Side chains at the interface of a minibinder and a peptidase C39 protein

The target is a peptidase C39 domain-containing protein from Chryseobacterium, and the sequence used here may cover just one domain of it. The site centres on a strand flanked by helices and loops, where hydrophobic side chains lie among several acidic ones.

Target sequence: MIEKNNYLTSFNFLLKKFIQQNIKVKKIKDYHIPVEDYNFFSFYNILKDDFDIEAMVVRLEHEDLEELPFPAIAFLKINGGSFVLINDYKDGKVYWENEVYGRQINTFSLFKRISDNVFLIS

The binder is a 94-residue minibinder that meets this site mainly through its first strand, its first helix and the loop between them.

Starting sequence: SKGATIYFEGYSKKGEISDKLLLTFVRLLARKLERLNGGIKYTEKDIDDGFKKFKKAFKSPESFAKFLEFTNNIDYDKKTYTVSSLLEEFLESQ

Predicted complex (target, then binder):
Amino acid sequence: MIEKNNYLTSFNFLLKKFIQQNIKVKKIKDYHIPVEDYNFFSFYNILKDDFDIEAMVVRLEHEDLEELPFPAIAFLKINGGSFVLINDYKDGKVYWENEVYGRQINTFSLFKRISDNVFLIS
Amino acid sequence: SKGATIYFEGYSKKGEISDKLLLTFVRLLARKLERLNGGIKYTEKDIDDGFKKFKKAFKSPESFAKFLEFTNNIDYDKKTYTVSSLLEEFLESQ
Repeated sequence: MIEKNNYLTSFNFLLKKFIQQNIKVKKIKDYHIPVEDYNFFSFYNILKDDFDIEAMVVRLEHEDLEELPFPAIAFLKINGGSFVLINDYKDGKVYWENEVYGRQINTFSLFKRISDNVFLIS
Repeated sequence: SKGATIYFEGYSKKGEISDKLLLTFVRLLARKLERLNGGIKYTEKDIDDGFKKFKKAFKSPESFAKFLEFTNNIDYDKKTYTVSSLLEEFLESQ
């Protein structure tokens, strides 16, 4: 049986980091979502409904990554699929993290192969 | 969608889209149109001018949401657009 809290830890890690980098907030509660709701729209709806944070979910051409504001939430096709927080794109390198993998640096070429090219931005 | 490059979901409950997000949208739209139009490039001044035009054009958040839907449903193979002409066509359709 898959441990139900693994995806919740990742979800709340990304949500809190994204919010804290976009607005000043004193405390952010842990959210409990079903595993089938671990998707971009759950991030989007919480940001909108509970924090009044405007966001877009965008699909990009690979050359558009340099135009994005950071942080951004992305989905990588690694280990069966992983949501991540992209902190920066600089000098041909993508800087990302999540609770499972920690801070990572990929070349743009590698990142392009594993990204689904969908991003949540604010 | 083959004709769409940007999907926009949601709107702030308190009012208009932020300047930051609107500028980002205009920039992404300009880059998409450059690729469709054979590589004519927008300068940063062109993008800033487009942003100002978009900001003046949208009096309500609902209007901007409708514009996003309009851009997602455009057949870019049928007609060449600039940022300005796309906005103008949308406004005429309203």

All structures and effects on binding described here are computed, not measured, and may be mistaken. Each variant is made from the incumbent, the best design so far, and compared with it.

The first variant combines I6L and L21M, and it outperforms the starting design in silico. Binder position 6, in a loop, only grazes the target with either side chain. In the helix, Met21 keeps leucine's packing against target Glu54, Ala55, Met56 and Ser122 but loses Ile121. Flexible methionine may settle more comfortably here, but the contacts show no clear gain, and neither edit can be credited alone. Both are carried forward.

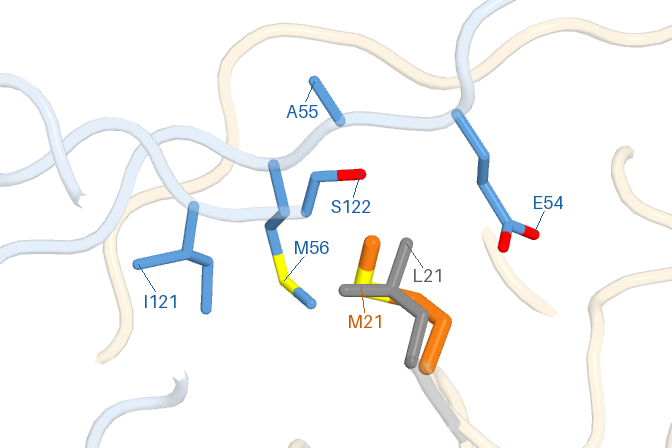
L21M beside target Glu54, Ala55, Met56, Ile121 and Ser122, with the old side chain gray, the new one orange and target residues blue. In every panel, a dashed line is a polar contact in that particular model; the text goes by what most predictions agree on, which may be fewer bonds.

With R27P, the design is expected to be a much weaker binder. The binder's Arg27 only brushes target Glu67, yet the proline variant cannot be placed reliably on the target. Proline lacks the backbone hydrogen that a helix needs, so it probably distorts the helix carrying much of the interface.

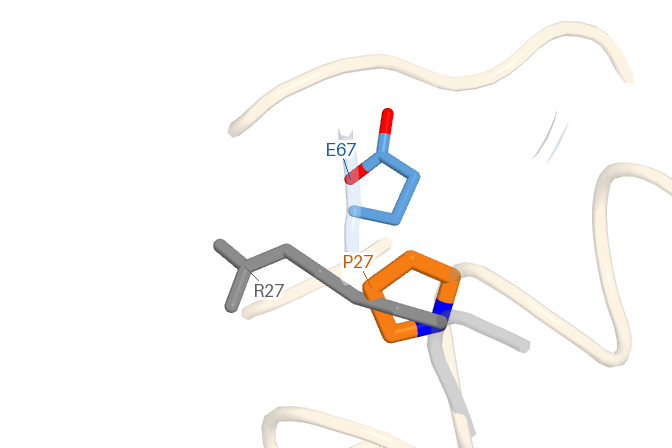
R27P beside target Glu67.

T5Y underperforms in silico. The binder's loop residue Thr5 grazes target Arg59, and tyrosine adds only faint contact with Glu61 and Asp64. Elsewhere, binder Leu28 gains packing against target Glu67. These contacts do not explain the decline.

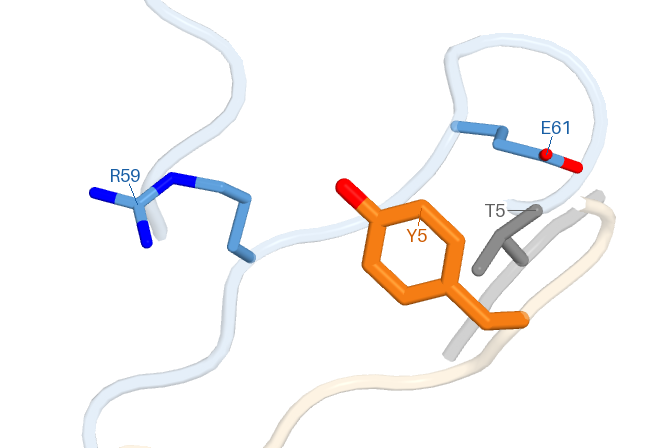
T5Y near target Arg59 and Glu61, with the old binder laid onto the new pose.

R35E gives what is expected to be a weaker binder. From the binder's helix, Arg35 rests against target Glu61 and forms a salt bridge with Asp64. Glutamate gives up both and puts a negative charge near Asp64, probably turning attraction into repulsion.

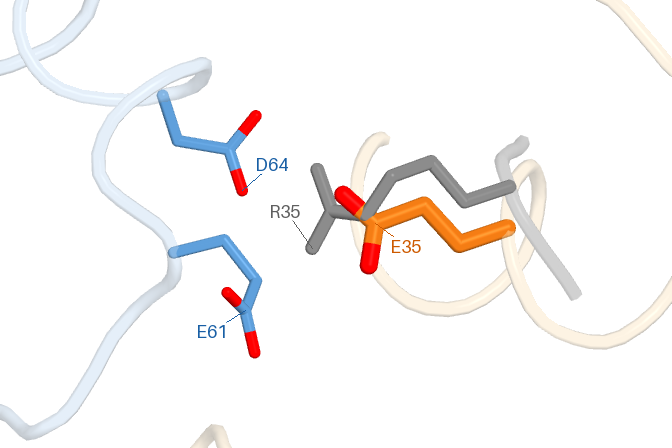
R35E with target Glu61 and Asp64.

The S12A variant underperforms the incumbent in silico. Ser12, on the binder's strand, lies against target Lys48, whereas alanine touches Glu54 instead. Binder Glu9 gains a backbone hydrogen bond with target Val57, but that is not enough. Serine's small polar side chain may better suit these charged surroundings.

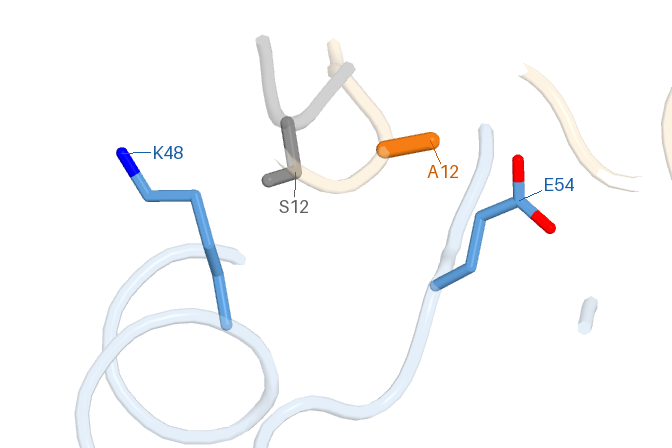
S12A with target Lys48 and Glu54.

R31K is expected to weaken binding. The binder's helical Arg31 both packs against target Glu67 and forms a salt bridge with it. Lysine keeps the packing but moves the bridge to target Glu66. Positive charge alone seems insufficient, perhaps because arginine's broad, flat tip pairs better with Glu67.

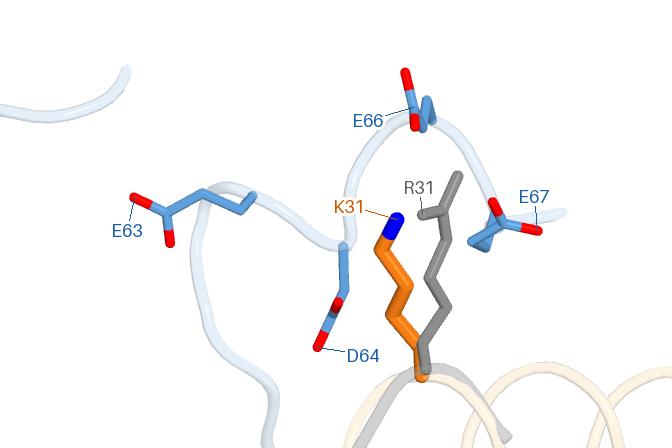
R31K among target Glu63, Asp64, Glu66 and Glu67.

A4K performs about the same as the incumbent in silico. Neither alanine nor lysine makes lasting contact with the target from this binder loop, so the added charge apparently finds no partner. The edit is not kept.

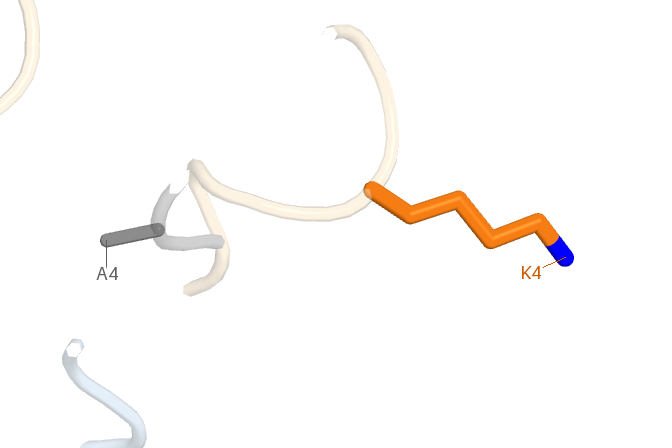
A4K, with the old binder laid onto the new pose and no target residue close enough to draw.

L28F underperforms by a wide margin in silico. In the incumbent, the helix residue Leu28 nestles against target Leu60, while the phenylalanine variant has no dependable bound arrangement. Both side chains are hydrophobic, which suggests that the rigid ring is too large or poorly shaped for the space.

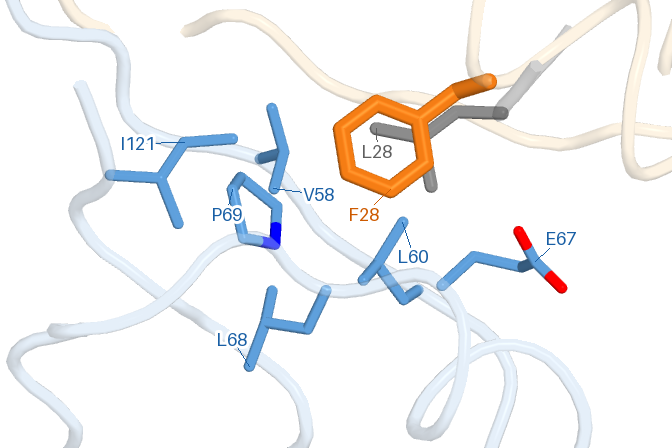
L28F amid target Val58, Leu60, Glu67, Leu68, Pro69 and Ile121.

The variant carrying S18H is expected to be a far weaker binder. Ser18, in the loop before the binder's helix, holds target Glu54 through both backbone and side-chain hydrogen bonds. With histidine, the binder's placement becomes uncertain. A bulky ring probably cannot reproduce serine's close-range geometry.

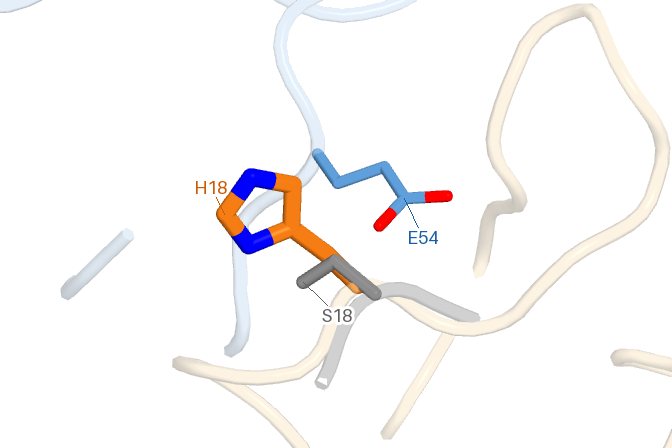
S18H beside target Glu54.

A4F underperforms in silico. Like alanine, phenylalanine finds no stable target contact from this loop, although binder Lys13 gains packing and a hydrogen bond to the backbone of target Asp49. The contacts leave the result unexplained. Since lysine is tolerated at binder position 4, an exposed hydrophobic ring may be the cost.

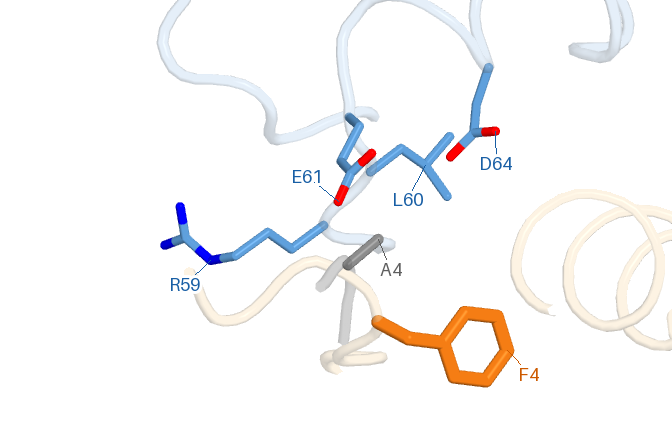
A4F with target Arg59, Leu60, Glu61 and Asp64.

With E9I, the design is expected to be a stronger binder. Glu9, on the binder's strand, lies against target Phe41 and Val57, an oily setting for a charged group. Isoleucine keeps those contacts, reaches target Val118 and adds a backbone hydrogen bond with Val57. Its hydrophobic, beta-branched side chain probably suits both the patch and the pairing of the two strands. This variant becomes the incumbent.

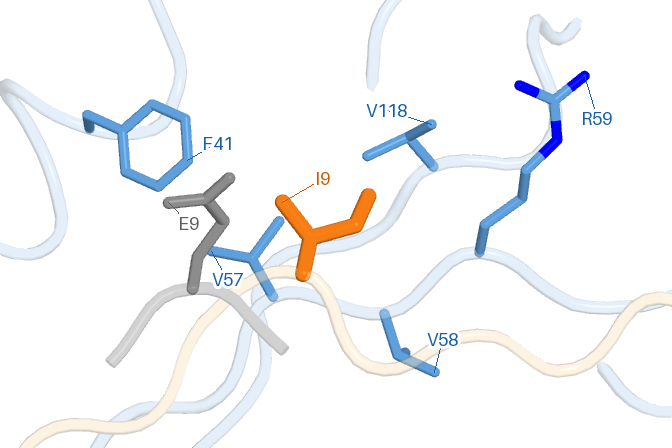
E9I with target Phe41, Val57, Val58, Arg59 and Val118.

S18H, now made on the incumbent containing Ile9, underperforms heavily in silico. Binder Ser18 has the same hydrogen bonds to target Glu54 as before, and histidine again leaves no trustworthy model of the complex. The extra strand contacts apparently cannot compensate.

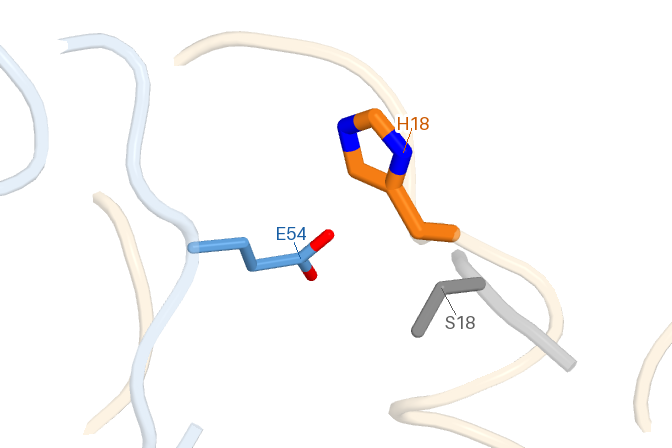
S18H in the Ile9 background, beside target Glu54.

I17P outperforms the incumbent in silico. Isoleucine and proline both merely skim target Glu54, but elsewhere the binder's own Leu68 gains packing against target Met56. The benefit may be indirect: proline restricts the backbone and could hold this loop in a shape suited to the site. The edit is carried forward.

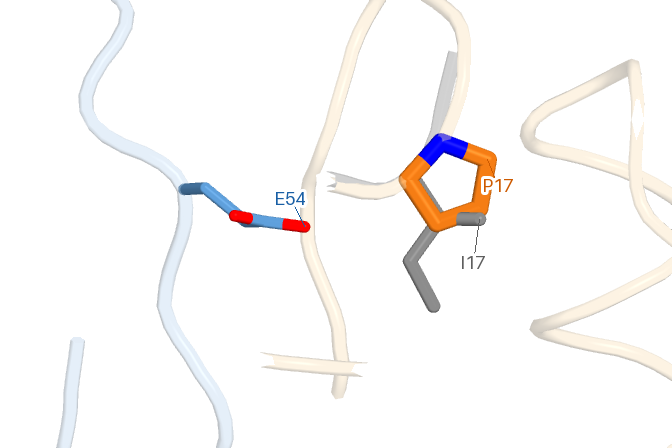
I17P near target Glu54.

Together, S12M and L28N are expected to make a much weaker binder. In the incumbent, Ser12 touches target Tyr44 and Lys48 and shares a backbone hydrogen bond with Ala55, while binder Leu28 now rests on target Leu68. The variant cannot be positioned with confidence. Methionine may crowd the strand, and asparagine brings a polar group to a hydrophobic contact, but their effects cannot be separated.

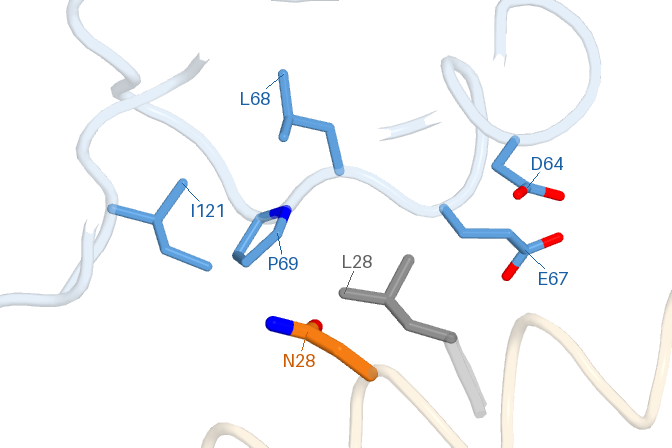
L28N with target Asp64, Glu67, Leu68, Pro69 and Ile121.

The F25V variant outperforms in silico. Both side chains pack from the binder's helix onto target Met56, and the differences lie elsewhere. Binder Thr5 gains a backbone hydrogen bond to target Arg59, binder Arg27 settles against target Glu67, and binder Met21 trades target Ala55 for Ile121. Binder Phe64 loses its contact with target Met56. The smaller valine may let the whole binder seat itself more favorably, and this variant becomes the incumbent.

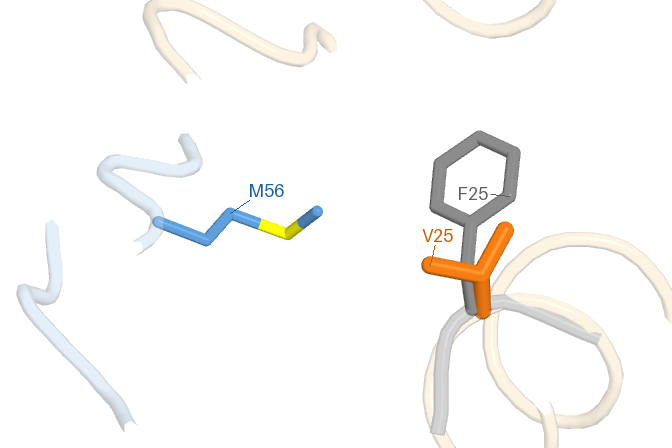
F25V beside target Met56.

Pairing Y11L with R35H gives a variant that greatly underperforms in silico. On the binder's strand, Tyr11 hydrogen-bonds to target Glu54 and packs against Glu54 and Met56. Leucine loses these contacts, retaining only the backbone bond to target Tyr44. Binder His35, shorter than arginine and mostly uncharged, lets go of target Glu61 and Asp64.

Elsewhere, binder Arg31 gains a salt bridge with target Glu66, but binder Thr5, Lys13 and Met21 lose their contacts with target Arg59, Glu54 and Ile121, respectively. Either edit could contribute to the decline, and neither is kept.

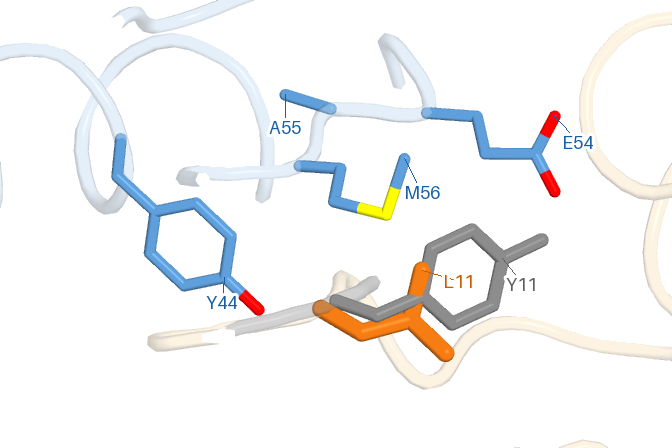
Y11L with target Tyr44, Glu54, Ala55 and Met56.

The best design overall carries I6L, E9I, I17P, L21M and F25V. It is expected to be a much stronger binder than the start, and its interface is predicted with confidence.

Final sequence: SKGATLYFIGYSKKGEPSDKMLLTVVRLLARKLERLNGGIKYTEKDIDDGFKKFKKAFKSPESFAKFLEFTNNIDYDKKTYTVSSLLEEFLESQ

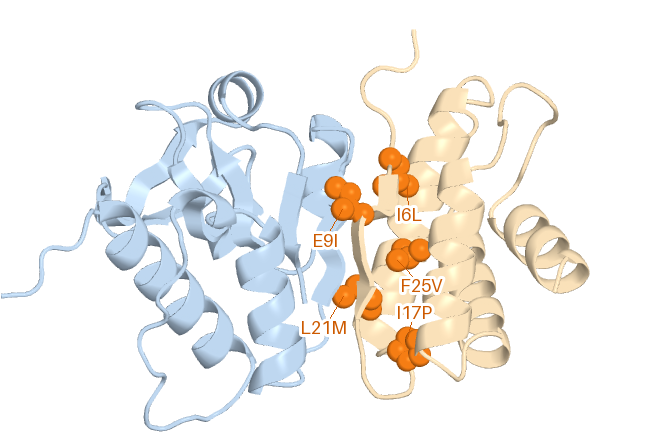
The whole final complex, with the target pale blue, the binder pale orange and the side chains that differ from the start as orange spheres.

For this target, the predictions favor a binder strand that pairs with the backbone of target Ala55, Val57 and Arg59. On that strand, they prefer hydrophobic isoleucine at position 9, facing target Phe41, Val57 and Val118, and a small polar serine at position 12. Binder Tyr11 and Ser18 both hydrogen-bond to target Glu54, though only the serine is tested alone. Proline is favored beside it, at loop position 17.

Along the binder's helix, the predictions favor modestly sized hydrophobic side chains: valine at 25 against target Met56, leucine at 28 against target Leu68 and, less certainly, methionine at 21. Arginines at binder positions 31 and 35 suit the acidic edge formed by target Glu61, Asp64 and Glu67. The choices to avoid are proline within the helix, negative charge at 35, lysine in place of Arg31, bulky rings at 18 or 28, and aromatic side chains at loop positions 4 and 5, where they find little to hold.